# Side-chain swaps in a minibinder against CutA

Target, the divalent-cation tolerance protein CutA from Deefgea: MTTPTEILIVWCNCPDHATATHLASGLVKEKLAACVNVLPAVESIYHWENRLENATEVPLMIKTTRANYCQLENWLQTHHPYTIAEIIATPVTAGLPAYLNWVRTATAENI

Starting minibinder, 86 residues: SNEEEIERALRELRRLIAEFRREVERAEEEDFARLKKKAKELFAKAHRAAKRLGAPERFKPLKIELLELYDELAEIEKEYRRRKNQ

This is the structural model for those sequences.
Amino acid sequence: MTTPTEILIVWCNCPDHATATHLASGLVKEKLAACVNVLPAVESIYHWENRLENATEVPLMIKTTRANYCQLENWLQTHHPYTIAEIIATPVTAGLPAYLNWVRTATAENI
Amino acid sequence: SNEEEIERALRELRRLIAEFRREVERAEEEDFARLKKKAKELFAKAHRAAKRLGAPERFKPLKIELLELYDELAEIEKEYRRRKNQ
């Protein structure tokens, strides 16, 4: 690990591409994320109310810092069209130092 | 026809969104939680209609408008709290 768990990858699913690009742009404009990847659509399979459900969703892969996570989570809860949005984070355990430092500086204004 | 059904759904959504904008203009502190929930319900209605009618591109402008209304409502609430704390 080149740094402690200061950098996070946050995953969030969206109902469609338009929502995904809207949220991605908002996160970057607010400097809550350094970069957001809008991924190809996925099939989400899960149980809901005793039924097996199948939905098409567009994932966001969000690069941010632990310092920004709470603000990022709150922003997503406010702006995401789902009542309960999928928002989960994983720590980056290793990475190119210059890139990790860029993530820090790109989001530093919100600290 | 399918086209007539799509146009009917779009008209209804536009009417509901216009009414919602007027509610936001008159909003006071006790309204913000309800209005935030209503905005999400309107988006869900547009999304379901788009899927049911197989016409995602026709509903895209309305869904984007609703996402922008989430942003506006968040800013209104933030400004209200800022003024209240003076």

The site spans two stretches of the target, P15 to H22 and Q77 to Y82. From binder helix 2, K40 hydrogen-bonds to the backbone of target Q77, H80 and Y82 and lies against P81. Binder F43 touches target P15 and P81, and binder H47 also meets P15.

On binder helix 3, K60 rests on target A18, K63 forms a salt bridge with target D16, and L67 covers target T19, H22 and P81. Binder Y70 leans on target H79 and P81, while binder D71 hydrogen-bonds to target H22 and H79.

All structures and the effects of all swaps are computed predictions, not measurements.

## Helix 3 along the target's histidines

The first candidate is Y70->F in the binder; the predicted verdict is beneficial. The ring stays against target H79 and P81, and only the hydroxyl goes. That group has no hydrogen bond to the target, so removing it may spare the cost of partly burying a polar atom. This becomes the running best.

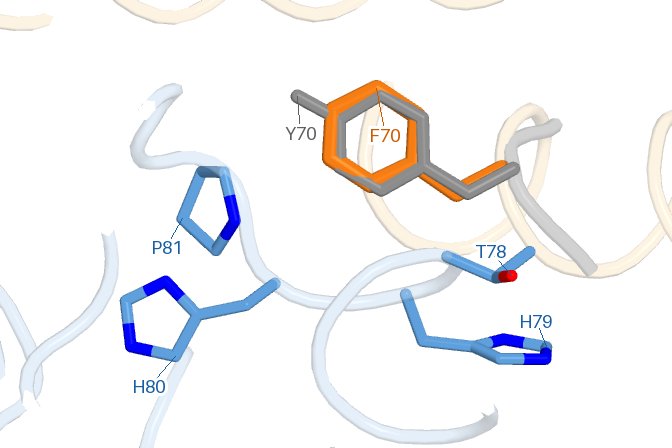
Y70->F beside target T78, H79, H80 and P81, with the old side chain gray, the new one orange and target residues blue. Each close-up shows one of several predicted models, with close polar atoms joined by dashes; a bond that most other predictions lack is treated as absent in the text.

Under L67->M, interaction with the target is expected to be disfavoured. Methionine keeps target T19 and H22 but trades P81 for L23. Branched leucine may fit this surface better than a longer, more flexible chain. L67 stays.

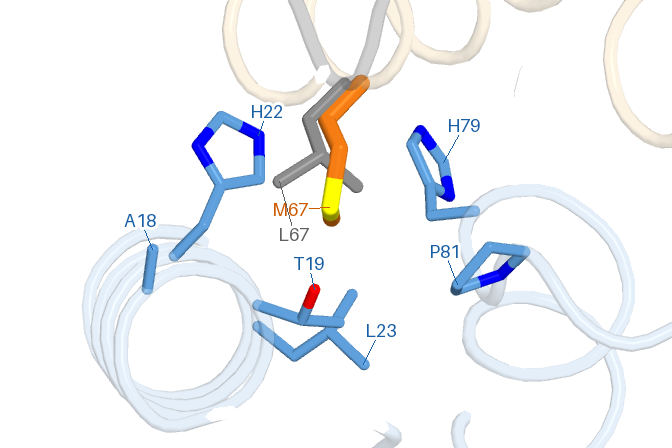
L67->M among target A18, T19, H22, L23, H79 and P81.

Against the running best, K51->R + I64->Q is predicted to give a poorer binder. Position 51 only grazes target N54 with either side chain. I64 brushes target A18, whereas Q64 hydrogen-bonds to target H22, as the backbone of binder L67 now does too. These added bonds do not explain the decline, and neither swap is kept.

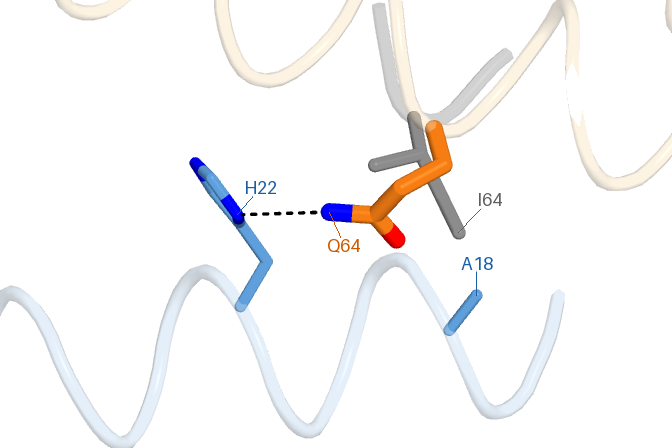
I64->Q near target A18 and H22.

## The two prolines and their surroundings

With F43->Q + E68->N, the computed affinity falls sharply. Beforehand, F43 spans target P15 and P81, and E68 just reaches target H22. Afterwards the binder cannot be placed reliably, so there are no new contacts to read. Losing the ring against the prolines is a plausible cause, though the swaps are not separated. Both are dropped.

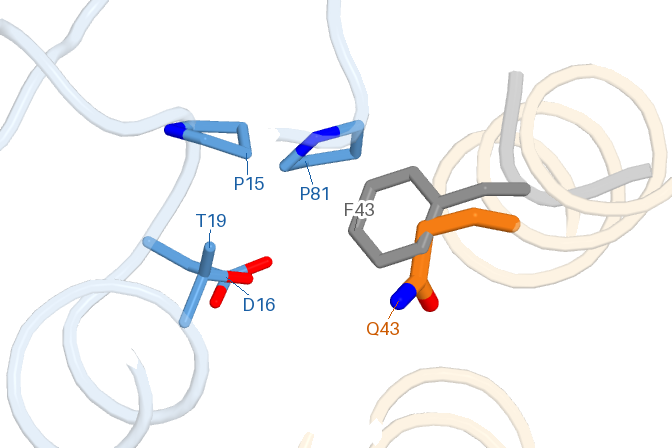
F43->Q with target P15, D16, T19 and P81.

For K63->E + L67->I, the predicted verdict is strongly detrimental, again with no trustworthy bound arrangement. Glutamate puts a negative charge where lysine pairs with target D16. Isoleucine moves the branch point of the side chain that covers target T19, H22 and P81. Repulsion, poor fit or both could be responsible, and the running best stands.

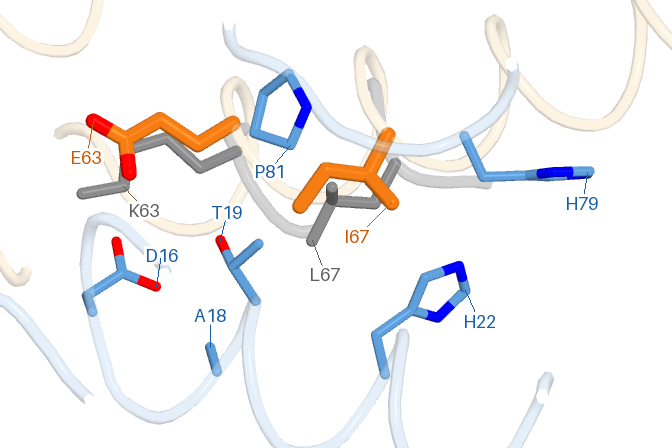
K63->E + L67->I with target D16, A18, T19, H22, H79 and P81.

Under A39->Y + F70->N, binding is expected to be strongly favoured. A39 has no lasting contact, but Y39 reaches from helix 2 to target P81 and hydrogen-bonds to the backbone of H79. N70 exchanges the ring's contacts with target H79 and P81 for a hydrogen bond to the backbone of T78.

Elsewhere, binder K40 loses its bond to target H80, binder L67 leaves target P81, and binder D71 loses its bond to target H79. The new contacts apparently outweigh these losses, although neither swap can take sole credit. The pair enters the running best.

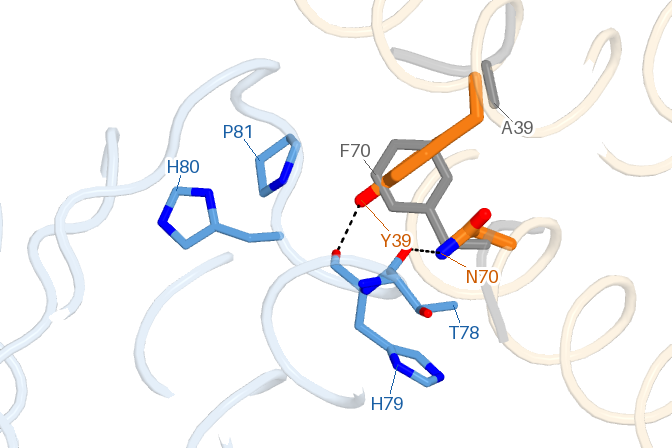
A39->Y + F70->N around target T78, H79, H80 and P81.

## The rim and the surface beyond it

K51->L + K60->W is predicted to leave the binder weaker than the running best. The lysines' faint touch on target N54 and contact with target A18 both disappear, and neither replacement settles on the target. Added hydrophobic bulk seems of little use without a surface to cover. Both lysines stay.

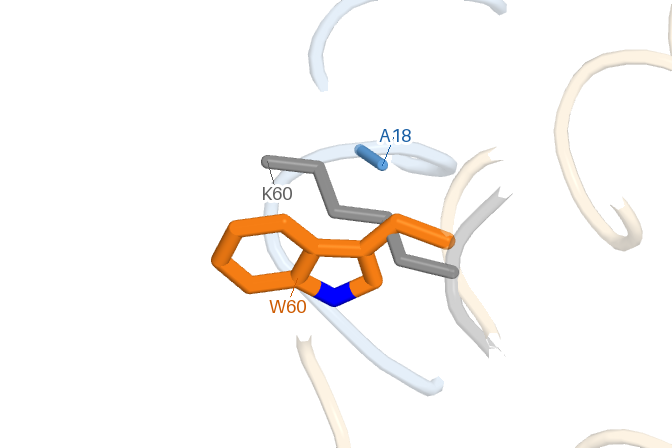
K60->W near target A18.

With A18->E, on the binder's own helix 1, the modelled affinity stays about where it was. Neither side chain holds a contact with the target, which probably explains why the new charge matters so little. The swap is not kept.

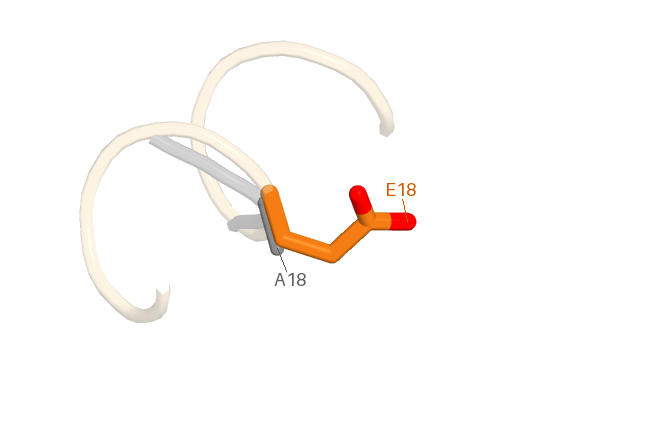
Binder A18->E, with no target residue close enough to draw.

The next candidate is E72->R; the predicted verdict is inconsequential. Although position 72 lies on helix 3, it makes no steady contact with the target whichever charge it carries. The running best is unchanged.

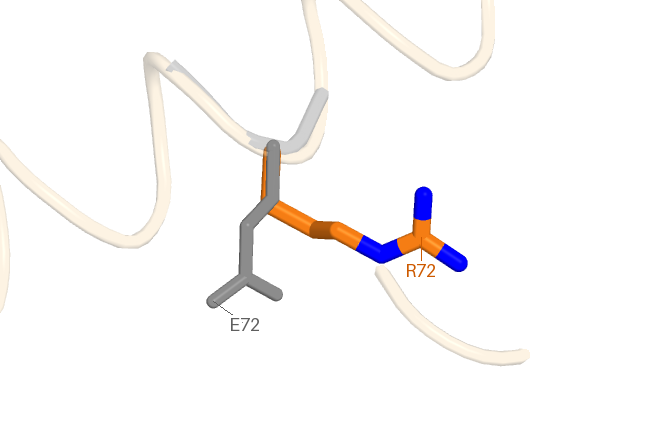
Binder E72->R, with no target residue in drawing range.

Under A74->H, the modelled interaction is disfavoured. On helix 3, alanine only skims target T78 and H79, while histidine presses on both and hydrogen-bonds to the T78 backbone. The contacts alone do not account for the result, though crowding or the cost of burying a polar ring might. A74 is retained.

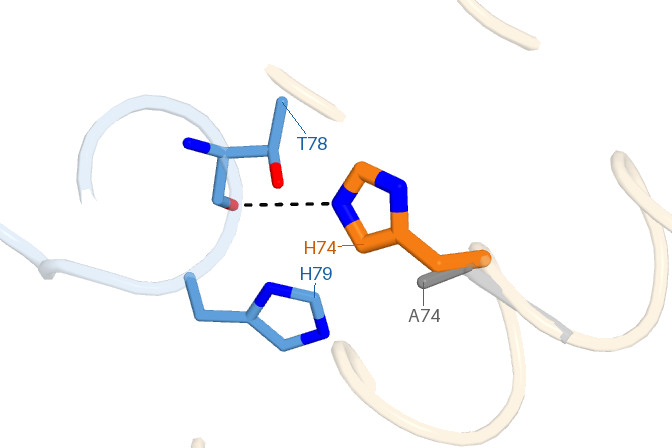
A74->H beside target T78 and H79.

## Helix 2 and its neighbours on helix 3

Against the running best, F43->H + L67->V is predicted to make a far poorer binder. H43 keeps target P81 but loses P15, and V67 keeps target H22 but loses T19. Binder Y39 also loses its bond to target H79, although binder K40 regains the target H80 backbone and leans on Y82. Two smaller side chains probably leave the centre underfilled, and both are discarded.

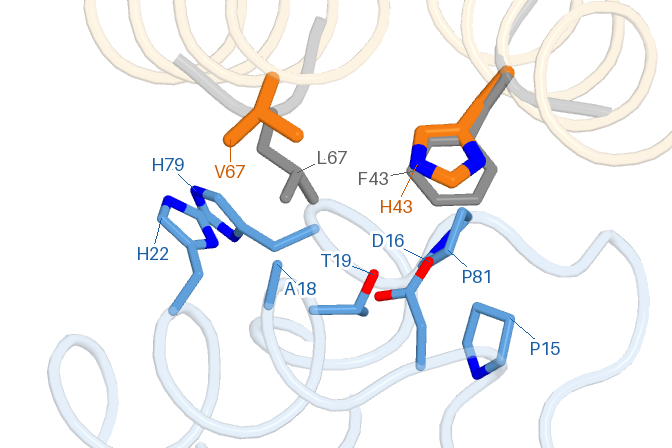
F43->H + L67->V among target P15, D16, A18, T19, H22, H79 and P81.

With K37->R + R58->K, the predicted affinity is essentially unchanged. These positions, on helices 2 and 3 respectively, keep their positive charge and have no persistent target contact before or after. Neither swap is carried forward.

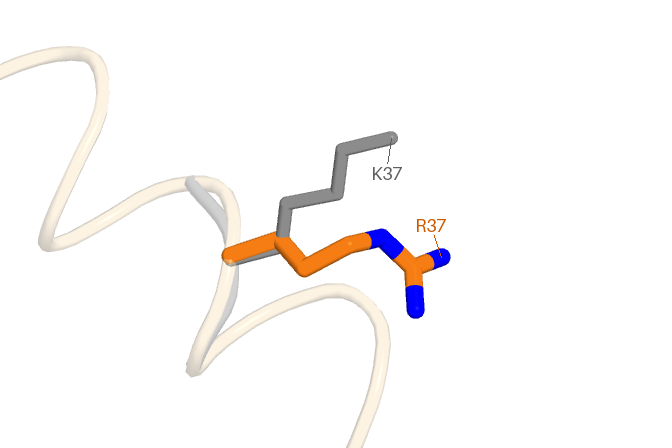
Binder K37->R, with no target residue near enough to show.

For F43->G, the computed verdict is severely detrimental. Contact from this position to target P15 and P81 vanishes, and binder K40 does not compensate by gaining the target H80 backbone and contact with Y82. This single swap isolates position 43. The missing ring is the likely cause, though glycine may also loosen the helix. F43 stays.

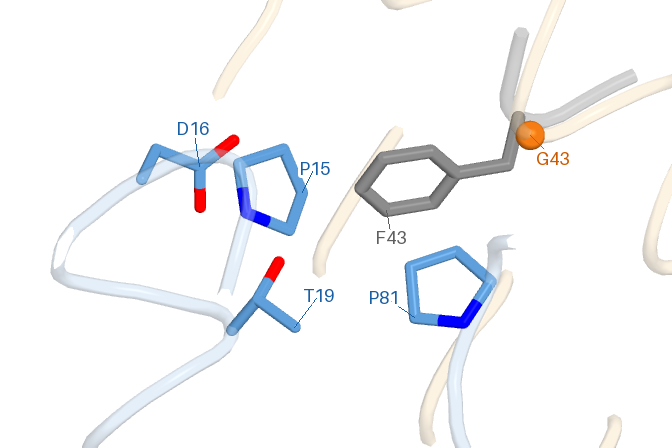
F43->G facing target P15, D16, T19 and P81.

## The target's Q77 to Y82 stretch

Under N70->I + E72->R, interaction with the target is predicted to be favoured. I70 gives up asparagine's hydrogen bond to the target T78 backbone and nestles against T78 and H79. Binder K36 now meets target T78, binder Y39 lies against target H79, and binder K40 recovers its bond to target H80.

Since E72->R alone makes little difference, isoleucine probably supplies the gain. That fits the earlier preference for phenylalanine over tyrosine, and suggests that asparagine is merely tolerated alongside Y39. Both swaps join the running best.

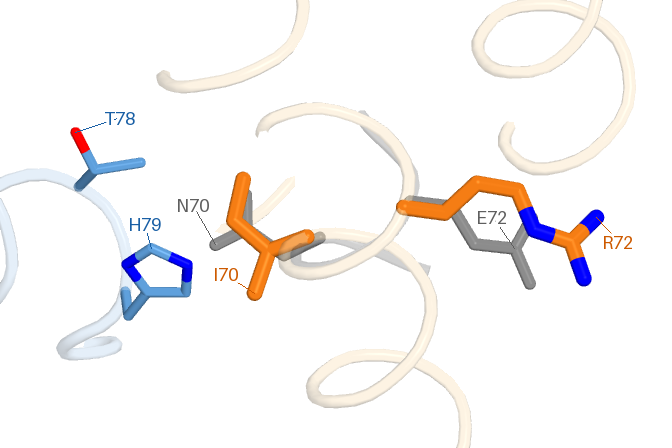
N70->I + E72->R with target T78 and H79.

Compared with this running best, K40->S is predicted to bind less well. Lysine reaches the backbone of target Q77, H80 and Y82 and lies across P81, whereas serine bonds only to the P81 backbone. Binder K36 takes over the bonds to target Q77 and H80, and binder Y39 touches H80. However, binder I70 leaves target T78, and target H22 loses its bond to the binder L67 backbone and its packing with binder D71. Lysine's reach and charge seem hard to replace, so K40 stays.

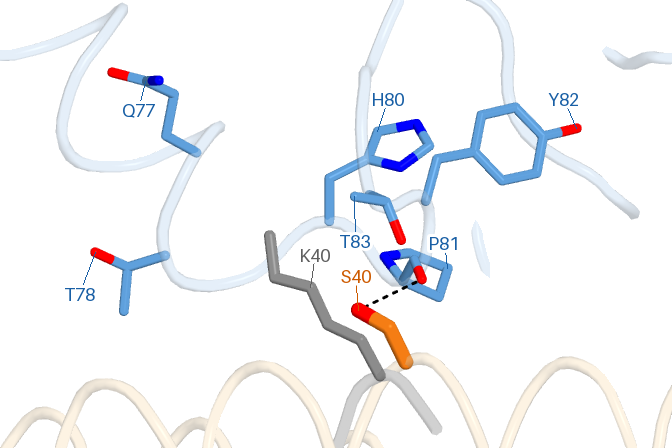
K40->S beside target Q77, T78, H80, P81, Y82 and T83.

## The target's P15 to H22 stretch

With F43->Y + L67->T, the expected affinity drops steeply. Y43 keeps target P81 and hydrogen-bonds to T19, but loses P15. T67 still touches target H22 but loses T19 and the backbone bond to H22. Binder K40 gains contact with target Y82, binder Y39 stops packing on target H79, and binder D71 trades packing on target H22 for a bond to H79. New polar bonds appear a poor substitute for central nonpolar contact, though the blame cannot be divided. Neither swap is kept.

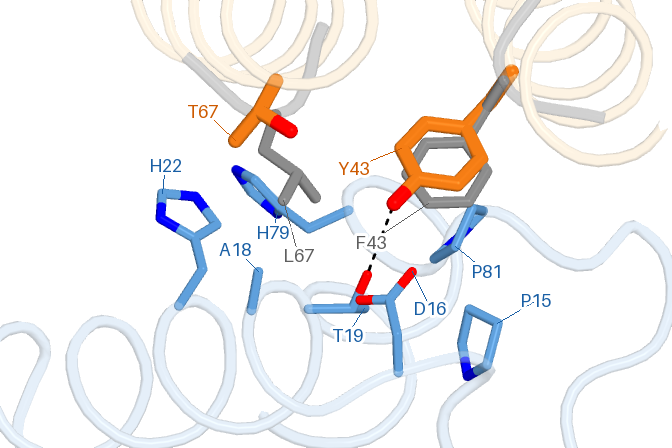
F43->Y + L67->T among target P15, D16, A18, T19, H22, H79 and P81.

For I64->V, the predicted verdict is neutral. Both side chains only brush target A18 from helix 3, so the missing carbon probably costs little. The running best keeps I64.

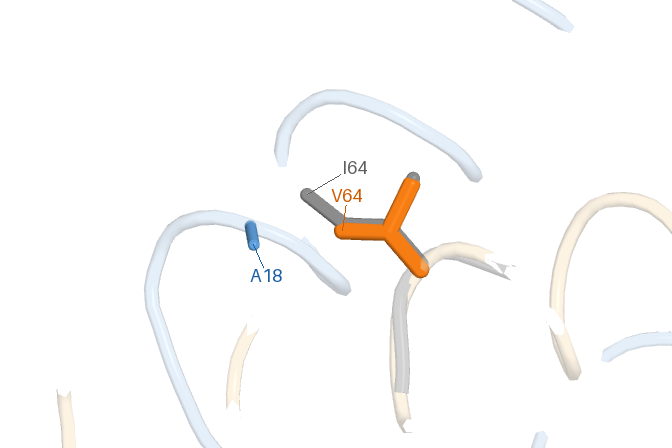
I64->V near target A18.

## The whole interface

The overall best carries A39->Y + Y70->I + E72->R relative to the start and is predicted to bind far better. Its interface is confidently modelled and also includes a salt bridge from binder K78 to target E30.

Final sequence: SNEEEIERALRELRRLIAEFRREVERAEEEDFARLKKKYKELFAKAHRAAKRLGAPERFKPLKIELLELIDRLAEIEKEYRRRKNQ

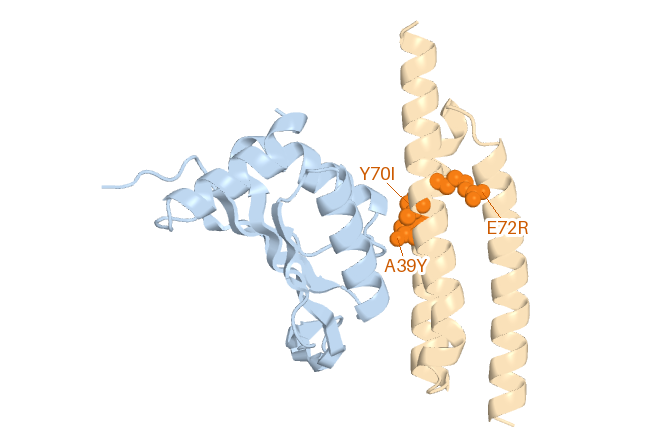
The final complex, with the target pale blue, the binder pale orange and side chains that differ from the start as orange spheres.

The predictions favour a nonpolar centre, with phenylalanine at binder position 43 across target P15 and P81, and leucine at 67 against target T19 and H22. Beside it, they favour a hydrophobic side chain such as isoleucine at 70, against target T78 and H79. Long hydrogen-bond donors suit the target backbone from Q77 to Y82: lysine at binder position 40 and probably tyrosine at 39, which is only tested in a pair. Binder K63 opposite target D16 and binder K60 on target A18 also look worth keeping, again on paired evidence.

The predictions argue against smaller or more polar residues at binder positions 43 and 67, methionine at 67, serine at 40 and histidine in place of the small A74. Swaps away from the target change little, and an extra hydrogen bond alone is no assurance of better predicted binding.